# Substitutions in a minibinder against a Nocardia EthD domain-containing protein

The target is an EthD domain-containing protein from Nocardia, or possibly one domain of it.

Target sequence: MQFLVFASPIAGKEDEFNEWYTGVHIPDMLKIPAVTAATRIRLRPVGAEEKRPEYLTTYEVDGDIDSLIKEIGVRTRNGDFGPLPDTIDKTSVRMIVGEPA

Starting design: GPYSHLPLPEQIEKILDKLDELFDEQQRTGSGKRKAELNRQIDFYYDLFQSVLRKMTPEERNDALLQMMFKMSQN

Structure prediction before any mutation:
Amino acid sequence: MQFLVFASPIAGKEDEFNEWYTGVHIPDMLKIPAVTAATRIRLRPVGAEEKRPEYLTTYEVDGDIDSLIKEIGVRTRNGDFGPLPDTIDKTSVRMIVGEPA
Amino acid sequence: GPYSHLPLPEQIEKILDKLDELFDEQQRTGSGKRKAELNRQIDFYYDLFQSVLRKMTPEERNDALLQMMFKMSQN
């Protein structure tokens, strides 16, 4: 299955946001055995101007979403994962699961 | 469940508060037996969290997951 996370940086914090996401967050998520791959893309609107940077991170997951959510919570709380930074626009975050059709 | 009389967003808040308390106690205890008991309770409240998420709208689930991630990140 795929775990999809949409997120945008706070204005003026894009470089810090991307450095954290690529250098800290994705490596942390890949510590979870069920997480086999991760990709990030920058999104652009079709037929409109971009108001703010928007990113999609896609995780390939060999397991179920309930187990993944528990793993993220436990590892974040016990310090195995780094803390979430203040560079994330929290109102932009959307999480969704993709399954084979 | 122990919070089923509450609106779903309040159930999430109570579950996450309880998880935070359980993690705090687990960090304080030196007893392996007590740590194992706390792990069982943590597992129970994560299962309860997931059961509440399944009842929520997509927007409510997104908010609850975000609350969980930021709450777990602070301590």
């Amino acid at each position: 299955m795929q775990f999809l996370v949409f997120a945008s940086p706070i204005a003026g914090k894009e470089d810090e946001f991307n450095e954290w996401y690529t250098g800290v967050h994705i490596p942390d998520m890949l510590k979870i055995p069920a997480v086999t791959a991760a990709t990030r893309i920058r999104l652009r609107p079709v037929g409109a101007e971009e108001k703010r940077p928007e990113y999609l991170t896609t995780y390939e997951v060999d397991g179920d979403i309930d187990s993944l959510i528990k793993e993220i919570g436990v590892r974040t709380r016990n310090g195995d994962f780094g803390p979430l930074p203040d560079t994330i626009d929290k109102t932009s975050v959307r999480m969704i699961v993709g399954e084979p059709a | 469940g122990p919070y089923s009389h509450l609106p779903l967003p309040e159930q999430i808040e109570k579950i996450l508060d309880k998880l935070d308390e359980l993690f705090d106690e687990q960090q304080r205890t030196g007893s392996g037996k007590r740590k194992a008991e706390l792990n069982r309770q943590i597992d129970f409240y994560y299962d309860l969290f997931q059961s509440v998420l399944r009842k929520m709208t997509p927007e409510e689930r997104n908010d609850a997951l975000l609350q969980m991630m930021f709450k777990m990140s602070q301590n």

Each effect described here comes from comparing computed models of the complex, so neither structures nor outcomes are measured. Target residues are always labelled as such; all others belong to the binder.

The 75-residue starting design uses three helices. From helix 1, D20 forms a salt bridge with target R77, and F23 rests against target V74 and R77. From helix 2, D43 and Y46 meet target K70. Helix 3 lays L65, L66, M69 and F70 across target I69, I72, L84, K90, V93 and M95, while N62 hydrogen-bonds to the backbone of target V93. Each mutant is compared with the template, the best design so far, and its substitutions are kept only if it ranks higher.

1. R54F with F70Y is predicted to be strongly affinity-reducing. Position 54, in helix 2, has no lasting target contact before or after. Y70 keeps the contact with target L84 and adds target K90, so the contacts do not explain the loss.

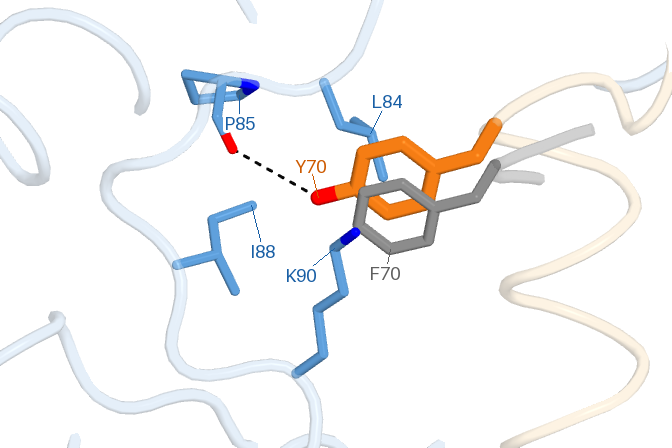
F70Y beside target L84, P85, I88 and K90, with the old side chain gray, the new one orange and target residues blue. Here and below, any dashes link polar atoms that lie close in one sampled model; the text counts only contacts that most of the models share.

2. The D43I and F70I mutant is modelled as a much worse binder than the template. I43 only grazes target K70, where aspartate made a salt bridge. I70 trades target L84 for target K90, and M69 leaves target I72. Lost charge pairing and lost hydrophobic packing may both contribute.

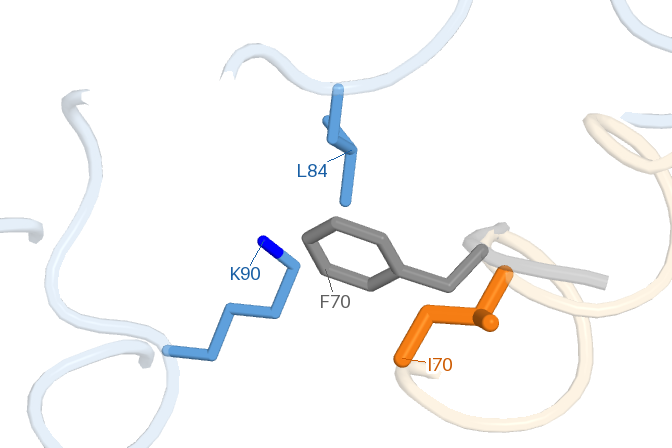
F70I with target L84 and K90.

3. With F70W and M72L, predicted affinity is compromised. L72, in helix 3, reaches target G73 and R77, which methionine did not hold, but W70 shifts from target L84 to target K90. The larger ring may fit poorly beside that leucine.

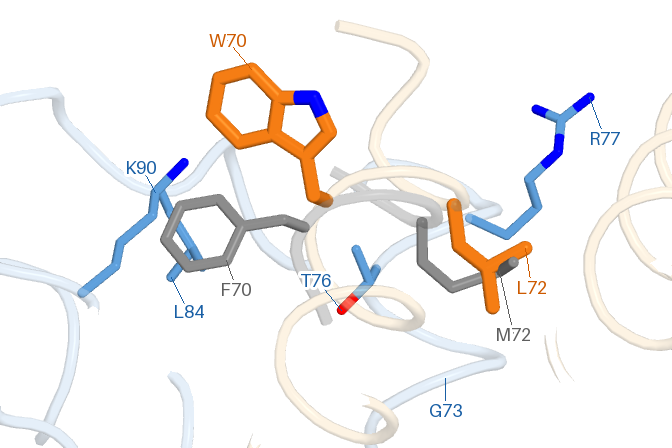
M72L and F70W with target G73, T76, R77, L84 and K90.

4. The computed effect of L65A and L66D on binding is very unfavorable. The leucines covered target I69, K90, V93 and M95, and the mutant cannot be placed reliably. Shrinking one and charging the other probably removes needed hydrophobic surface.

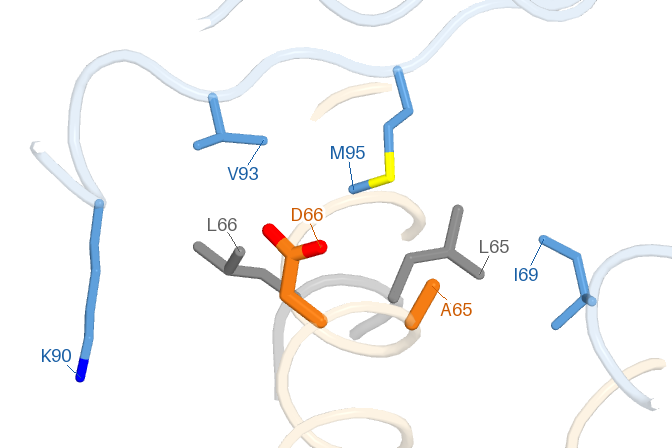
L65A and L66D laid onto the earlier pose, with target I69, K90, V93 and M95.

5. With F49L and N75G, predicted affinity increases, and this mutant becomes the template. Neither position 49, in helix 2, nor position 75, at the chain's end, holds the target before or after. Elsewhere, Y46 gains packing and a backbone hydrogen bond at target V74, and M68 meets target I69. The benefit appears indirect.

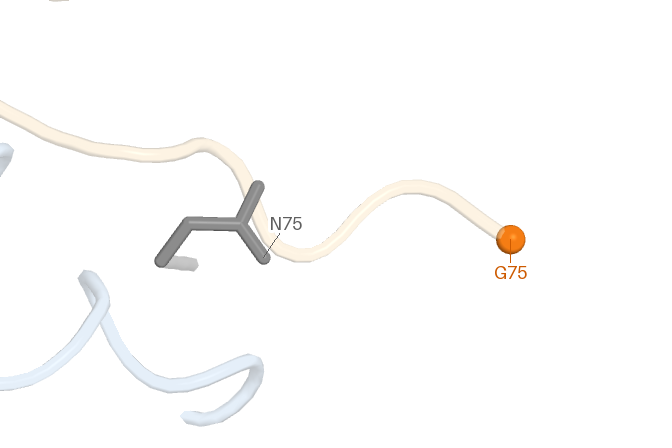
N75G, with the old binder laid onto the new pose and no target residue near enough to draw.

6. F23R with K71D is expected to be very harmful to binding. F23 lay against target V74, R77 and N78. K71, in helix 3, touched target T76 and R77 and shared a backbone hydrogen bond with target L84. The mutant has no dependable pose, though an arginine beside target R77 would plausibly be repelled.

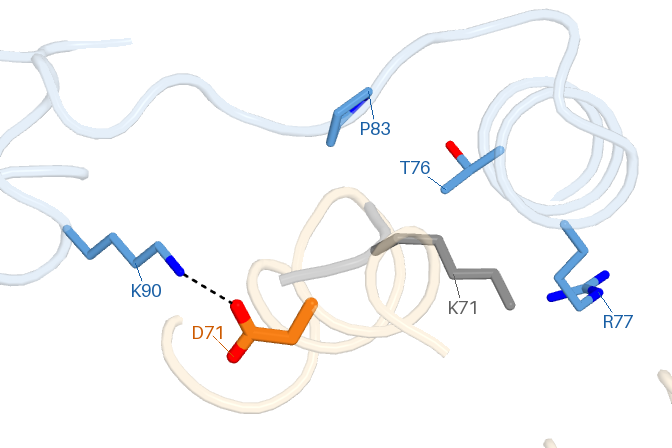
K71D with target T76, R77, P83 and K90.

7. N62M with K71Y is predicted to be sharply affinity-reducing, and again the placement is uncertain. Methionine cannot reproduce the side-chain hydrogen bonding of asparagine, which bonded to the backbone of target V93. Tyrosine may also be too bulky near target T76 and R77.

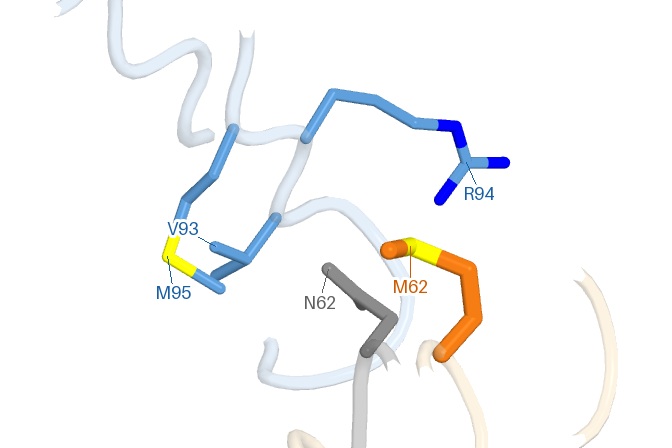
N62M laid onto the earlier pose, with target V93, R94 and M95.

8. The Q50F and N62Q mutant is modelled as a better binder and becomes the template. F50, in helix 2, gives up a hydrogen bond to the backbone of target D66 but spreads across target D66, I69 and K70. The longer Q62 bonds to the backbone of target M95 instead of target V93. Broader packing with a preserved bond to this strand may explain the gain.

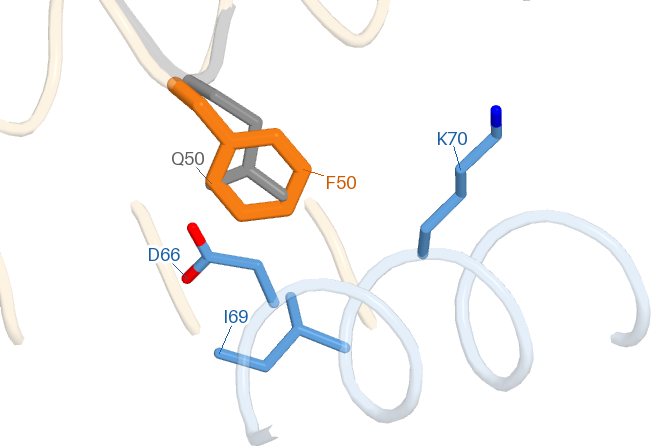
Q50F with target D66, I69 and K70.

9. With M69F and F70E, predicted affinity is severely compromised. M69 touched target F3, I69, I72 and M95, whereas F69 here keeps only target M95. E70 forms a salt bridge with target K90 but abandons target H25, I72 and L84. The charge pair seems a poor exchange for hydrophobic contact.

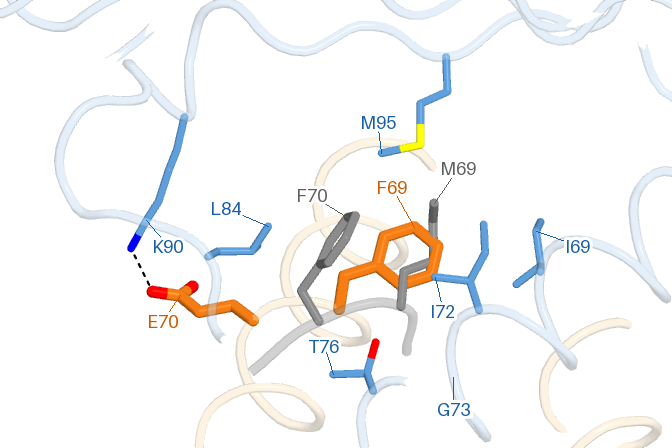
M69F and F70E with target I69, I72, G73, T76, L84, K90 and M95.

10. The computed effect of L65Y and M68Y on binding is unfavorable. Y65 keeps target I69 and M95 and hydrogen-bonds to target D66. Y68, also in helix 3, still touches target I69 and bonds to the backbone of target I69 and K70. However, the binder shifts, separating F23 from target V74 and F50 from target I69. Together, the rings may crowd this surface.

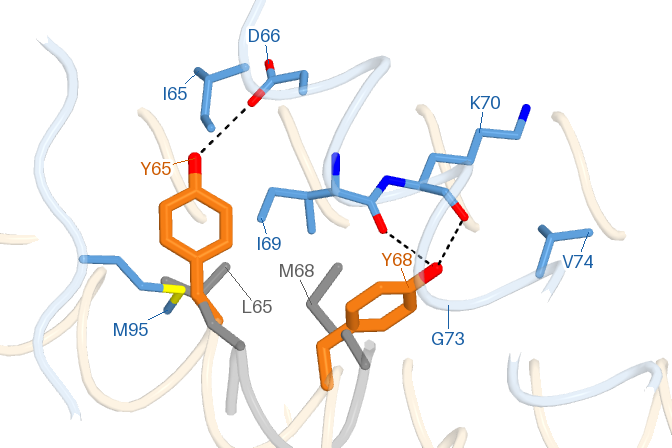
L65Y and M68Y with target I65, D66, I69, K70, G73, V74 and M95.

11. With L16E and F50L, predicted affinity decreases steeply. E16, in helix 1, turns a marginal contact with target R77 into a salt bridge. L50 keeps target D66 and I69 but loses target K70, suggesting that leucine covers this helix less well than a ring does.

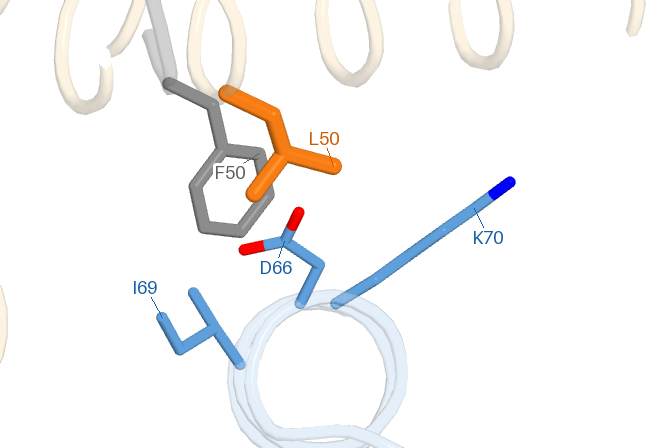
F50L with target D66, I69 and K70.

12. M69R with F70L is expected to harm binding greatly. R69 leaves the hydrophobic patch around target I69, I72 and M95 for target L84. L70 moves from target H25, I72 and L84 to target K90, and the binder shifts. That patch probably accommodates a charge poorly.

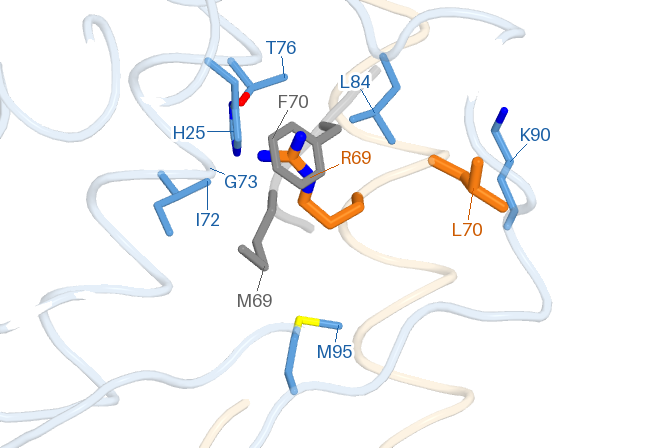
M69R and F70L with target H25, I72, G73, T76, L84, K90 and M95.

13. Q27F with Q67I is predicted to be affinity-reducing. Q27, in helix 1, hydrogen-bonded to the backbone of target R77 and N78, and the backbone of Q67, in helix 3, bonded to target R77. Neither replacement holds the target, and the pose moves. This edge may prefer polar partners.

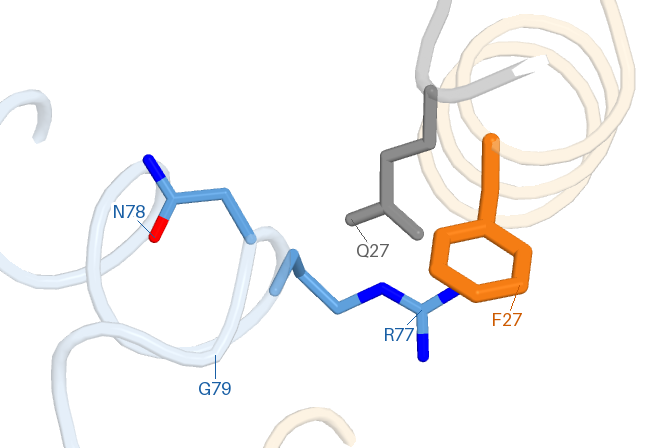
Q27F with target R77, N78 and G79.

14. The F23W and K71M mutant is modelled as a far worse binder. W23 keeps target V74 and R77 and adds target N78, but M71 loses target T76 and the backbone bond with target L84. L66 and F70 also shed contacts, so helix 3 may be less well seated.

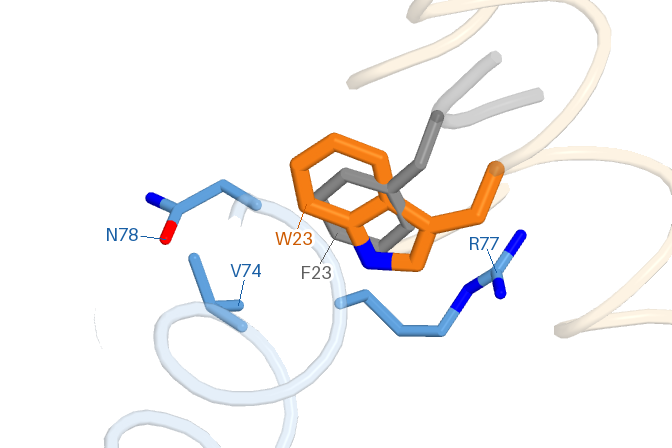
F23W with target V74, R77 and N78.

15. With F50L and L66V, predicted affinity is heavily compromised. L50 again misses target K70, and the shorter V66 keeps target V93 but loses target M95. The binder shifts, drawing L65 off target I69. Both side chains may simply be too small.

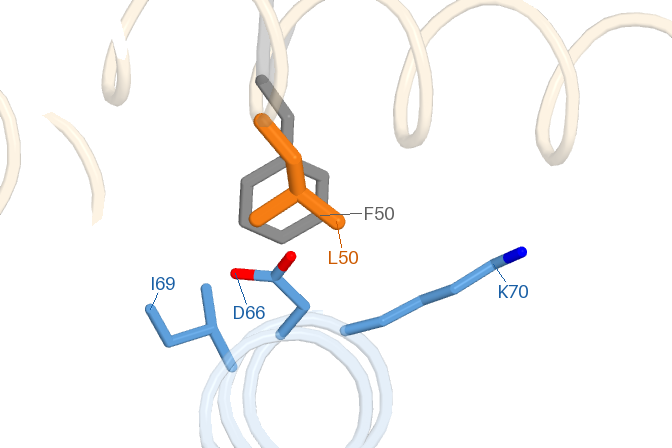
F50L with target D66, I69 and K70.

16. The computed effect of F23L and D43N on binding is unfavorable. L23 still touches target V74 and R77, while N43 replaces the salt bridge to target K70 with a hydrogen bond. The lost charge, the smaller hydrophobic surface or both could be responsible.

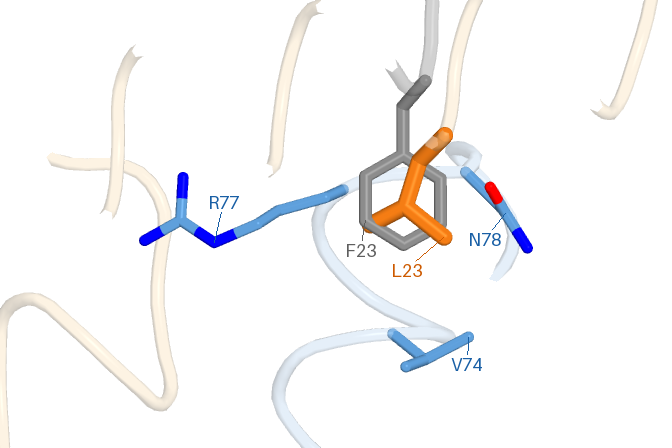
F23L with target V74, R77 and N78.

17. With M68Y and M69F, predicted affinity increases, making this the template. Y68 keeps target I69, adds target G73, and hydrogen-bonds to the backbone of target I69 and K70. F69 loses target F3 but retains target I69, I72 and M95. Both substitutions appeared earlier in losing mutants, which suggests that they depend on their neighbours, here L65 and F70, or on each other.

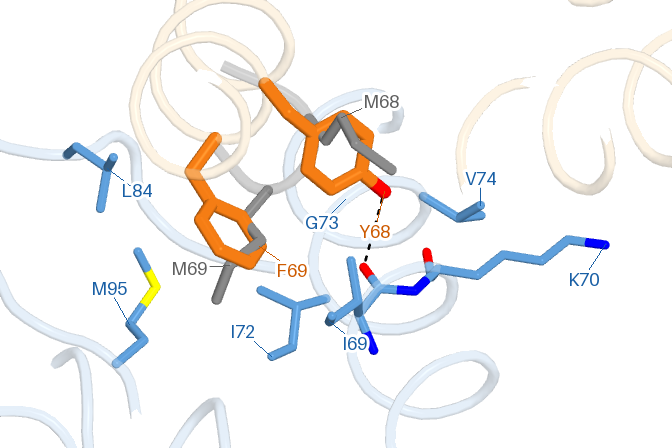
M68Y and M69F with target I69, K70, I72, G73, V74, L84 and M95.

18. F23P with S73K is expected to be harmful to binding. P23 loses target V74 and only brushes target R77, and proline may also distort helix 1. S73, in helix 3, touched target L84 and bonded to its backbone, whereas K73 merely skims target T76 and R77.

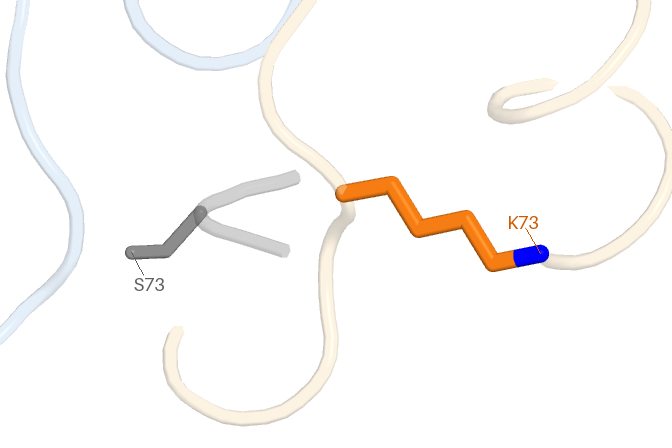
S73K, with the old binder laid onto the new pose and no target residue near enough to draw.

The best design overall is mutant 17, carrying F49L, Q50F, N62Q, M68Y, M69F and N75G. It is predicted to bind far better than the starting design, with a confidently modelled interface.

Final design: GPYSHLPLPEQIEKILDKLDELFDEQQRTGSGKRKAELNRQIDFYYDLLFSVLRKMTPEERQDALLQYFFKMSQG

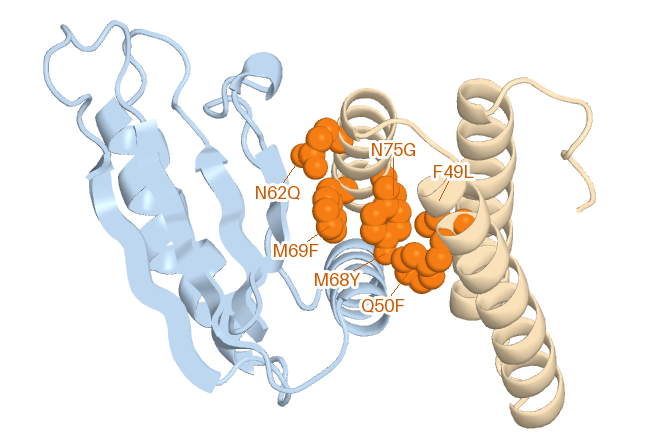
The final complex, with the target pale blue, the binder pale orange and side chains that differ from the start as orange spheres.

Because substitutions came in pairs, preferences at single positions remain inferences. The predictions favor a hydrophobic face on helix 3, with leucines at 65 and 66 and phenylalanines at 69 and 70 covering target I69, I72, L84, V93 and M95. Alongside these, F50 and Y68 meet the target helix around I69, and F23 and Y46 cover target V74. Around this core, the models favor acidic D20 and D24 facing target R77, D43 facing target K70, and R54 facing target D66, with polar Q27 near target R77 and Q62 and S73 bonding to the target's backbone.

The predictions disfavor charges in the hydrophobic face, smaller side chains at 50, 65 or 66, and removing the acid at 43. Every mutant that replaces F23, F70 or K71 ranks lower, even though K71 has no steady contact in the final model. New salt bridges do not appear to compensate for lost packing.